Substitutions in an antibody Fv against a Eucalyptus MADS-box protein

The site on this MADS-box domain-containing protein from Eucalyptus grandis posed a mixed chemical problem. A binder had to satisfy the backbone of an exposed strand, cover hydrophobic side chains on the sheet and nearby helices, and accommodate the arginines and lysine around them. All structures and binding effects described here were computed, and however plausible, none was measured.

Target sequence: MGRGKIVIRRIDNTTSRQVTFSKRRNGLLKKARELAILCDAEVGVVIFSSTGKLYDFASSSMSKVIERYDKLKEETDQSASPMAELKVLSTLPIF

Starting Fv: VH: QVQLVQSGAEVKKPGASVKVSCKASGYGFSKSIIHWVRQAPGQGLEWMGTIILSLNKTNYAQKFQGRVSMTRDTSTSTVYMELSSLRYEDTAVYYCARVNPVIIDGIVIISPTKMEYWGQGTLVTVSS VL: QSVLTQPASVSGSPGQSITISCTGTSSDLGGDSDVSWYQQHPGKAPKLMIYENSKRPSGVSSRFSGSKSGNTASLTISGLQAEDEADYYCFSYLSNGRAVFGGGTKLTVL

The predicted pose of the binder on its target:
Amino acid sequence: MGRGKIVIRRIDNTTSRQVTFSKRRNGLLKKARELAILCDAEVGVVIFSSTGKLYDFASSSMSKVIERYDKLKEETDQSASPMAELKVLSTLPIF
Amino acid sequence: QVQLVQSGAEVKKPGASVKVSCKASGYGFSKSIIHWVRQAPGQGLEWMGTIILSLNKTNYAQKFQGRVSMTRDTSTSTVYMELSSLRYEDTAVYYCARVNPVIIDGIVIISPTKMEYWGQGTLVTVSS
Amino acid sequence: QSVLTQPASVSGSPGQSITISCTGTSSDLGGDSDVSWYQQHPGKAPKLMIYENSKRPSGVSSRFSGSKSGNTASLTISGLQAEDEADYYCFSYLSNGRAVFGGGTKLTVL
């Protein structure tokens, strides 16, 4: 008795998509909080919804998570990084 | 109470720069979004850009790309907008506008178009 | 000229209802976009009237309502009053991730 394979594709119905987003978002953020507490991890999560609404969570503070990432980035920046630095954050301006 | 208090009016010559400050009070500064909006005399509102304070990330209108810089100072709860290479058409009232978060169980939730709080405006006049 | 199109002016008599439109492209306002509306009296900072297409902030009269259908957002003012005479602007993020105000609508109460 195993779980069936789940096909992940875009949900076309707007109402169903929004309901699924809310449920999956809440589950993701719950897991992020649990990871931070149970494993003493420093966690930051940023989500932009399809309507541009911003949801974020950080185990300490988002500023501290970003600062730690930026400091590590500076120490390892010996060549062009494929991480695109902060392009993901700066190129998701669905605001 | 959430308030935004901007620096005073400025008169600048063409080619100069201006830096307008916006001091925020009240709850949630570091988790807010600040927009900068200007209005030339007799004209409509023009969005200049946004700073997401928790991320220290900016997003500028293409028209101002390369001339505008938005920064924050979390220790004084102040944001700054600097506009360089000023032209006569940059004469306008400059507003900061704040979008406050809602925080539920440690989750920061922001509706980015919800500019609920506005500064009083800062007149910048570009004149010879 | 703004990519969000508003009529330059609208007018109505006290007690009537009026609607101000804000139209963009399907990529900009179609689907899941979030539109807010601002009222501005002469010499004053703008005031938020509607956010997330149809929500009213605390302290805004229920005479103001918002909707979005297709590529058009609408602000409706019922029971028009003299103090409603002002400029009105829609605001939204576009598909390119940048934001814009509509060109503005002057409402005159006759």

Numbering is sequential along each chain. Antibody residues are marked heavy or light, and unmarked residues belong to the target. In the starting model, heavy CDR-H3 paired with the backbone of L54 and D56, heavy CDR-H2 covered a hydrophobic patch, and light-chain carboxylates met R17 and K53. This design was the first lead, and each mutant was made from the current lead.

1. Heavy L55S changed a CDR-H2 leucine that lay against V46, M62 and I66. The mutant was a poorer predicted binder and was set aside. It could not be placed reliably on the target, but serine was probably too small and polar to cover this patch between strand and helix.

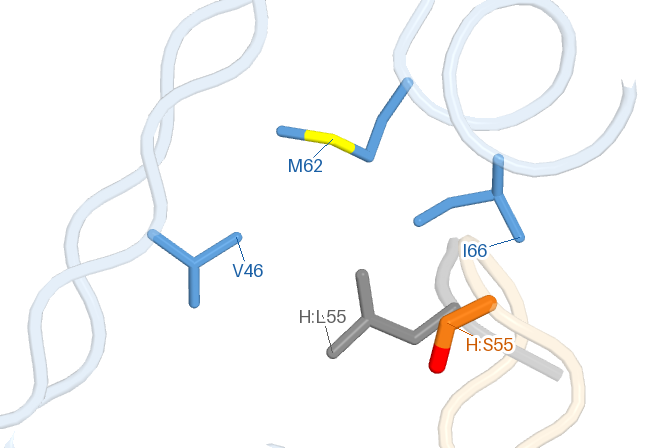
Heavy L55S is laid onto the earlier pose, with the old side chain gray, the new one orange, and target V46, M62 and I66 blue. Dashes in these pictures mark polar contacts in a single prediction; the text goes by what most predictions agree on, which may be fewer bonds.

2. Heavy I107W replaced a CDR-H3 isoleucine that touched only L29. The substitution was predicted to strengthen binding, and the mutant became the current lead. The indole reached R25 and L29 on the helix and V45, I47, Y55, D56 and F57 on the sheet, with a hydrogen bond to N26. Filling that space apparently outweighed the loss of a backbone hydrogen bond from heavy D105 to R33.

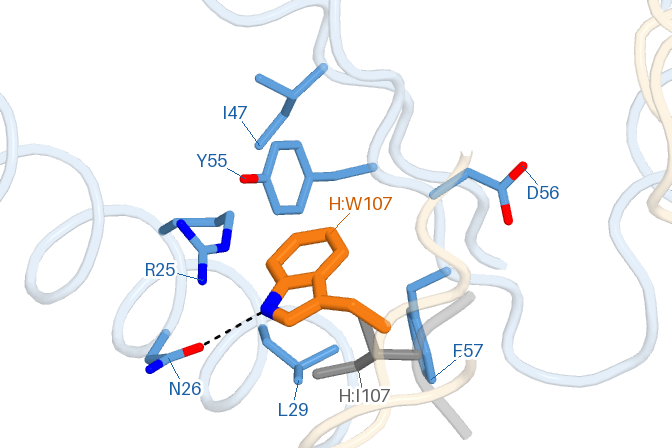
Heavy I107W is shown with target R25, N26, L29, I47, Y55 and F57.

3. Heavy W107K and P112R altered that tryptophan and a CDR-H3 proline resting on G52. This mutant was expected to be a much weaker binder and was dropped. No dependable pose emerged. Losing the indole and adding positive charge near a basic surface could both have contributed.

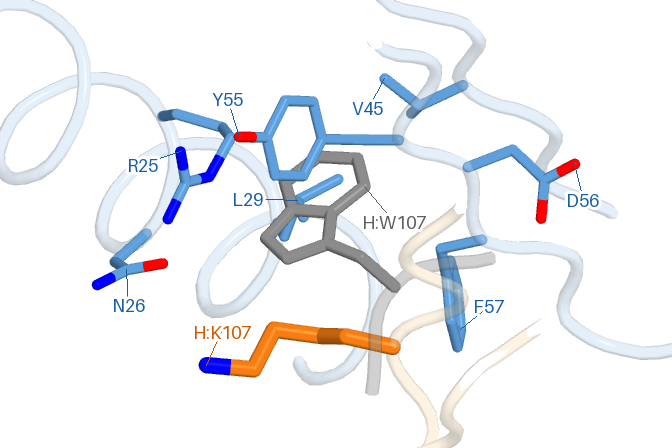
Heavy W107K is shown with target R25, N26, L29, V45 and Y55.

4. Heavy I109V shortened a CDR-H3 side chain lying against Y55. Predicted binding was essentially unchanged, and the current lead stood. Valine still reached Y55, suggesting that the extra methyl group did little.

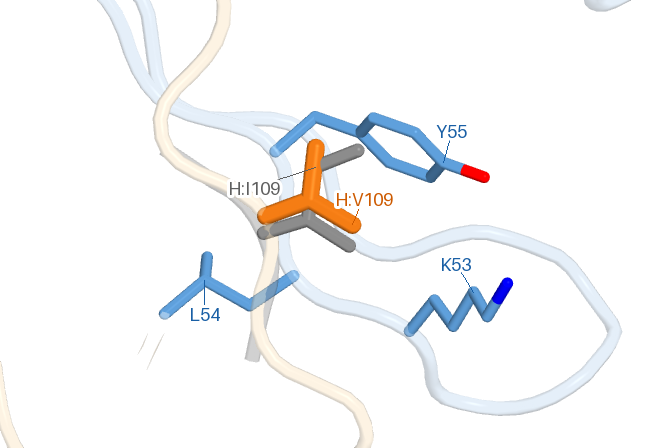
Heavy I109V appears beside target K53, L54 and Y55.

5. Heavy I110N changed a CDR-H3 isoleucine that met L54 through both its side chain and a main-chain hydrogen bond. The mutant was a far better predicted binder and took over as the current lead. Asparagine kept the hydrogen bond but gave up the packing, so the contacts did not explain the gain.

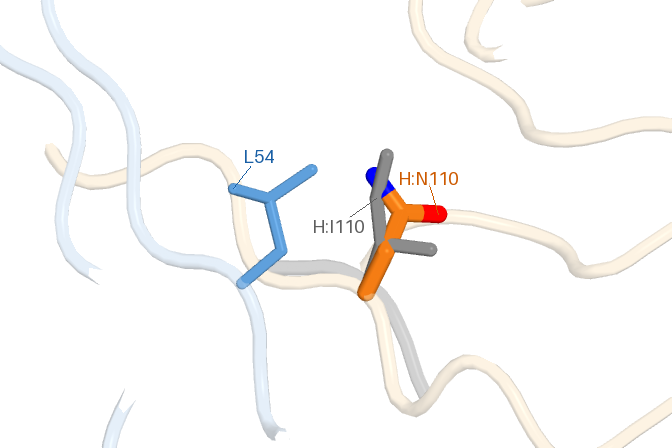
Heavy I110N appears beside target L54.

6. Heavy I103E, W107I, N110I and P112I came together in CDR-H3. The old isoleucine had no lasting contact, the tryptophan bridged helix and sheet, the asparagine paired with L54, and the proline touched G52. The set was predicted to weaken binding and was not kept. Heavy E103 found no partner, heavy I107 held only L29, and heavy I110 again leaned on L54. Heavy I112 bonded to the G52 backbone and reached F48, K53, L54 and F95, while light D34 engaged T51. Undoing both earlier gains probably cost more than these contacts returned.

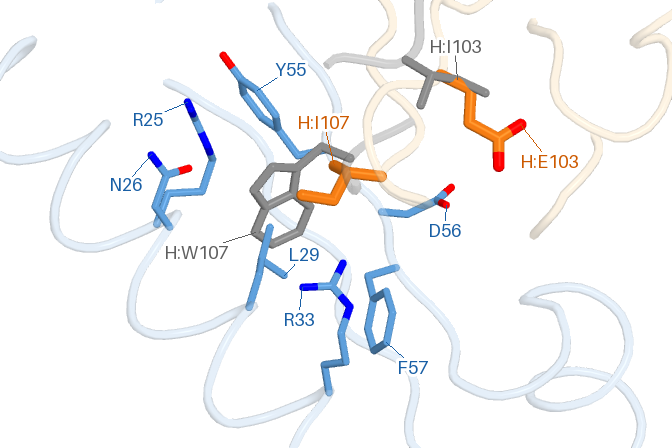
Heavy W107I and I103E are shown with target R25, N26, L29, R33 and Y55.

7. Heavy I52L, S54F and G106L were combined with light D32N. In CDR-H2, heavy I52 had contacted F48 and L54, and heavy S54 had touched M62. Heavy G106 in CDR-H3 had grazed L29, R33, D56 and F57, while light D32 in CDR-L1 had made a salt bridge to R17 and a hydrogen bond to S50. The mutant was a far poorer predicted binder and was discarded. Its pose was uncertain, leaving crowding by the larger side chains and loss of the salt bridge as possible causes.

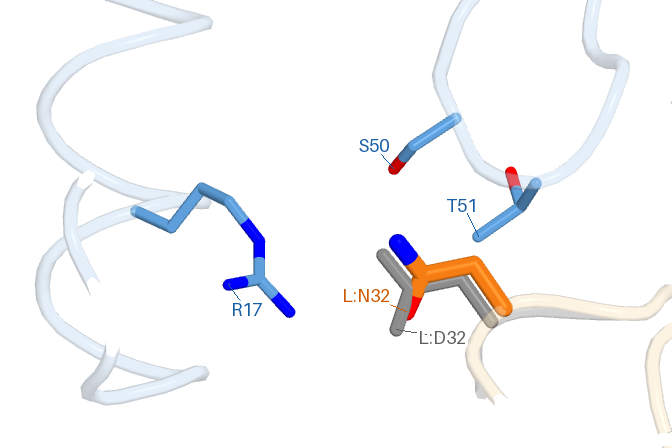
Light D32N is laid onto the earlier pose beside target R17, S50 and T51.

8. Heavy W107P and P112K replaced the indole between helix and sheet and the proline at G52. The pair was predicted to weaken binding greatly, so the current lead remained. There was no trustworthy pose to inspect. Proline could hardly fill the indole's space and may have distorted the loop, while lysine may have been repelled by K53.

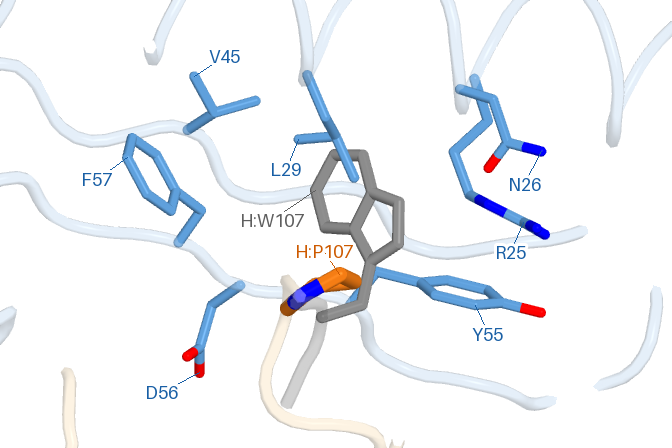
Heavy W107P is drawn with target R25, N26, L29, V45 and F57.

9. Heavy W107Q changed only the tryptophan, with its N26 hydrogen bond and broad packing. The mutant was expected to be a weaker binder and was left behind. Glutamine hydrogen-bonded to R25 and N26 and touched L29, and heavy D105 regained its backbone bond to R33, but the contacts from this position to the sheet vanished. Polar bonds apparently could not replace a buried aromatic ring.

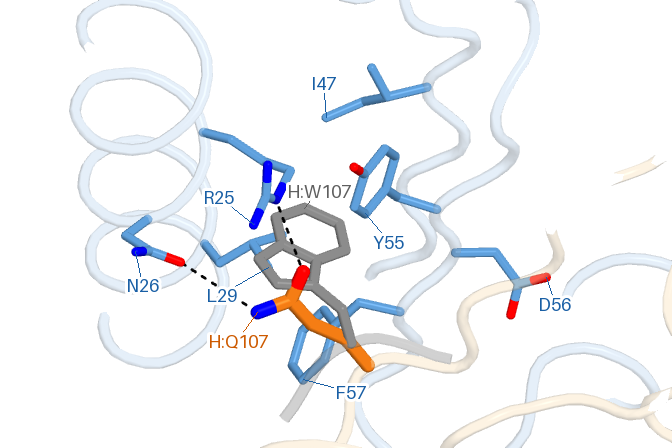
Heavy W107Q is drawn with target R25, N26, L29, I47 and Y55.

10. Heavy D105E lengthened a CDR-H3 aspartate that only brushed L29 and R33. It was neither a better nor a poorer predicted binder, and aspartate stayed. Glutamate gained a hydrogen bond to N26, perhaps offset by the cost of ordering a longer side chain.

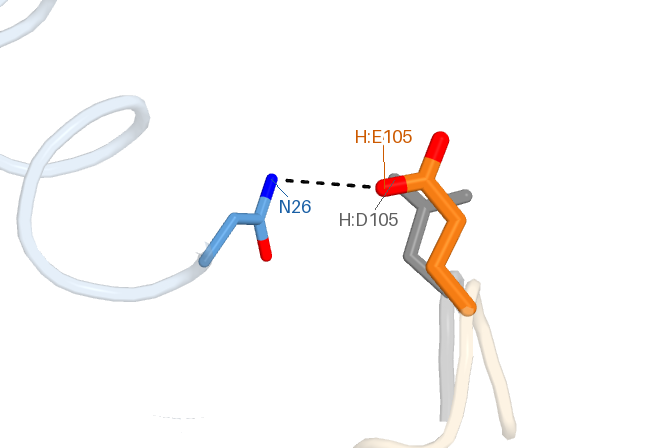
Heavy D105E appears beside target N26.

11. Heavy S111Q enlarged a CDR-H3 serine in marginal contact with K53. The mutant was expected to bind about as well as the current lead and was not adopted. Glutamine lay against K53, but this neutral contact seemed to be worth little.

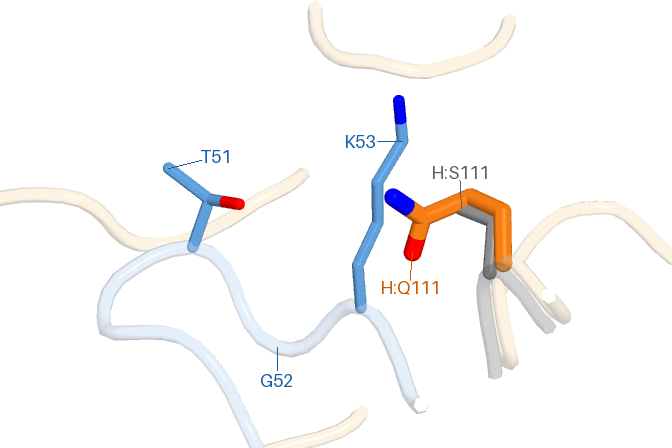
Heavy S111Q is shown with target T51, G52 and K53.

12. Heavy G106D and S111D replaced the glycine skirting L29, R33, D56 and F57 and the serine near K53. Together they were predicted to strengthen binding, and both entered the current lead. Heavy D106 formed a salt bridge with R33 and touched F57, while heavy D111 rested against K53. Light D34 gained a main-chain bond to T51, and light K55 no longer sat near the like charge of K53, although heavy V108 lost its packing against D56. Better charge matching was the likely reason, but neither aspartate was tested alone.

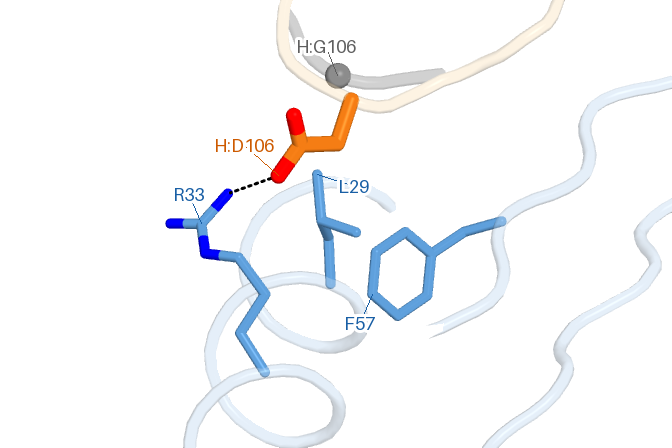
Heavy G106D is shown with target L29, R33 and F57.

13. Heavy P112G and light E52N changed the proline, now against F95, and a CDR-L2 glutamate salt-bridged to K53. Predicted binding hardly moved, and neither was retained. Glycine bonded to the G52 backbone. Light N52 lost the salt bridge, but light D34 formed one with K53 instead, so gains and losses may have cancelled.

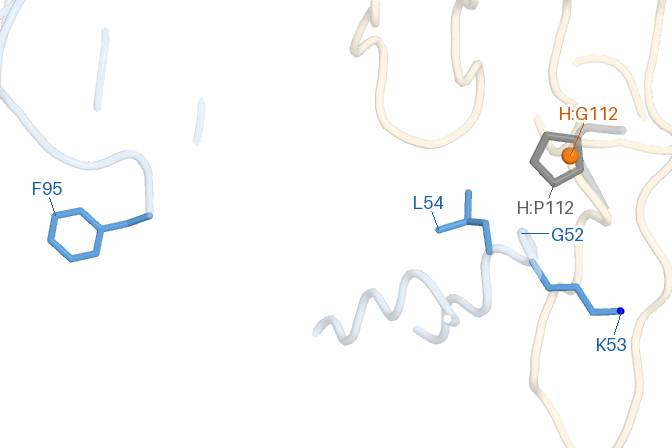
Heavy P112G is drawn with target G52, K53, L54 and F95.

14. Heavy I104D, I109V and P112F in CDR-H3 were joined by light D34Y in CDR-L1. Heavy I104 had lacked a stable partner, heavy I109 had touched Y55, heavy P112 had touched F95, and light D34 had bonded to the T51 backbone. The mutant was expected to be a stronger binder and became the current lead. Heavy F112 contacted F48, G52, K53 and L54 and made a main-chain bond to G52, plausibly through the amide hydrogen that proline lacks. Light Y34 kept the backbone bond and lay against T51 and K53. Heavy D104 only grazed R25, and heavy V109 held Y55. Elsewhere, heavy D105 gained L29 and a salt bridge to R33, and light D32 bonded to Q18. The added aromatic packing may have helped, though no single substitution could be credited.

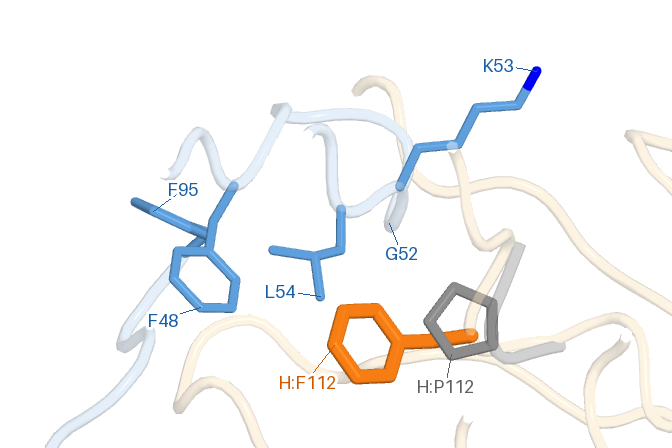
Heavy P112F is shown with target F48, G52, K53, L54 and F95.

15. Heavy W107M, N110W and F112W came with light L94M. These replaced the indole between helix and sheet, the asparagine paired with L54, the phenylalanine spanning F48 and G52 to L54, and a CDR-L3 leucine without a steady contact. The result was a far poorer predicted binder and went no further. Heavy M107 retained only R25, L29 and Y55, and heavy W112 kept only F48 and the G52 backbone bond. Heavy W110 added packing against L54 and D56, while light M94 stayed free. Neighbouring heavy-chain aspartates lost contact with L29 and K53, suggesting that the whole loop fitted less closely.

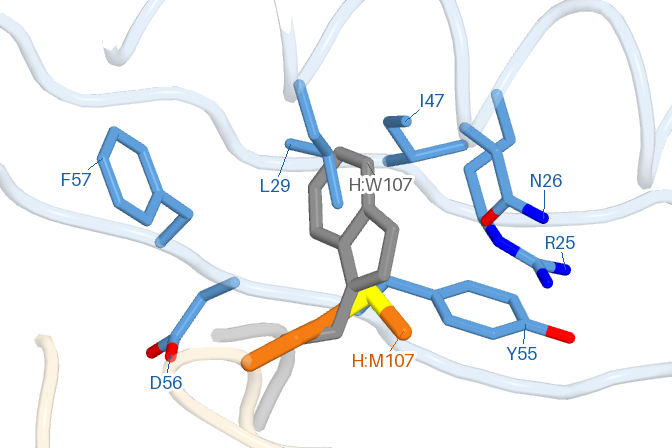
Heavy W107M is drawn with target R25, N26, L29, I47 and Y55.

16. Heavy W107I restored the starting residue where tryptophan had spanned helix and sheet. This was predicted to weaken binding, and tryptophan stayed. Isoleucine reached only L29 and Y55, the N26 bond disappeared, and heavy D105 and D106 lost L29. Even with the later substitutions present, the loop seemed to depend on the large ring.

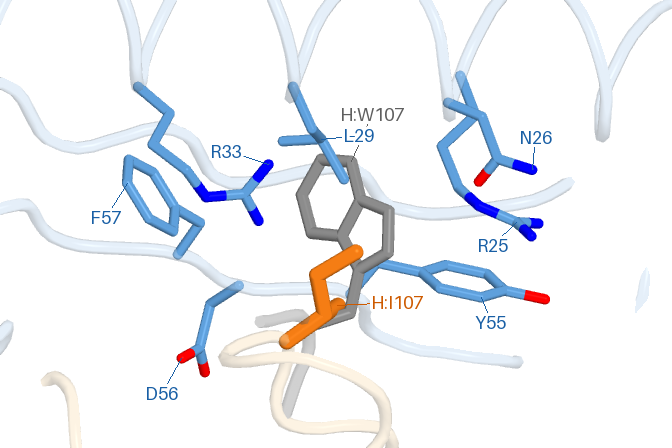
Heavy W107I is shown with target R25, N26, L29, R33 and Y55.

17. Light N96L changed a CDR-L3 asparagine that made no persistent contact. The mutant was an equivalent predicted binder, so the current lead was kept. Leucine found no steady partner either, which probably explained the indifference.

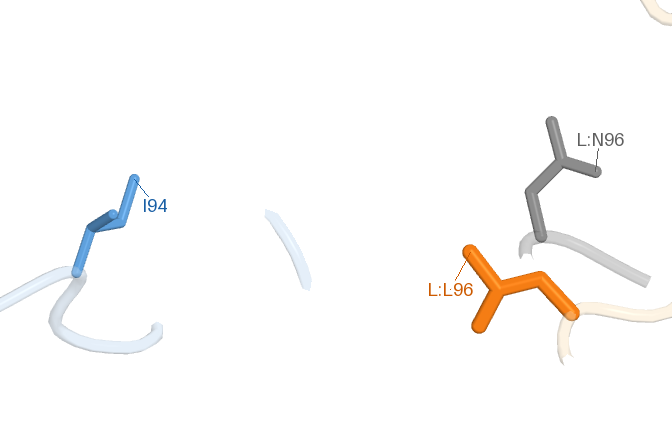
Light N96L is drawn with target I94.

The best design overall was mutant 14, a far better predicted binder than the start, with a confidently modelled interface. It carried heavy I104D, G106D, I107W, I109V, I110N, S111D and P112F, together with light D34Y.

Final Fv: VH: QVQLVQSGAEVKKPGASVKVSCKASGYGFSKSIIHWVRQAPGQGLEWMGTIILSLNKTNYAQKFQGRVSMTRDTSTSTVYMELSSLRYEDTAVYYCARVNPVIDDDWVVNDFTKMEYWGQGTLVTVSS VL: QSVLTQPASVSGSPGQSITISCTGTSSDLGGDSYVSWYQQHPGKAPKLMIYENSKRPSGVSSRFSGSKSGNTASLTISGLQAEDEADYYCFSYLSNGRAVFGGGTKLTVL

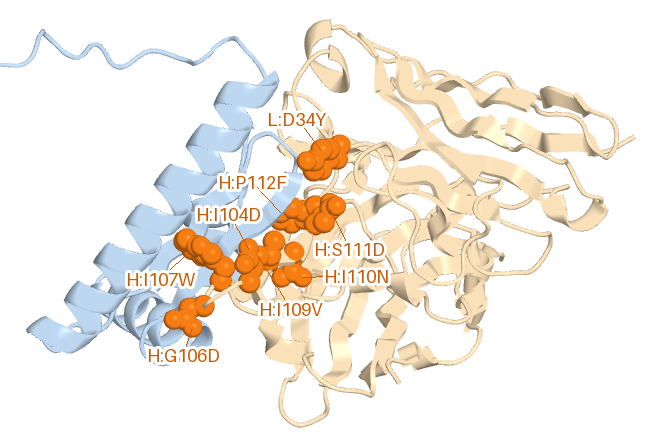
The final complex is shown with the target pale blue, the binder pale orange, and side chains that differ from the start as orange spheres.

The predictions favored a heavy CDR-H3 that paired its backbone with G52, L54 and D56 and set a tryptophan at heavy 107 between helix and sheet. Isoleucine and glutamine each fell short there. Asparagine was strongly preferred to isoleucine at heavy 110, for reasons the contacts left open. Aspartates at heavy 106 and 111, facing R33 and K53, were favored as a pair, and aromatics at heavy 112 and light 34 as part of a larger set.

Around that core, the models favored hydrophobic leucine over serine at heavy 55, and the best design kept acids at light 32 and 52 for R17 and K53. Conservative changes at heavy 105 and 109, or leucine at light 96, made little difference. The predictions argued against shrinking heavy 107 or making heavy 55 small and polar. Less certainly, since these appeared only in combinations, they also argued against positive charges in heavy CDR-H3 beside this basic surface.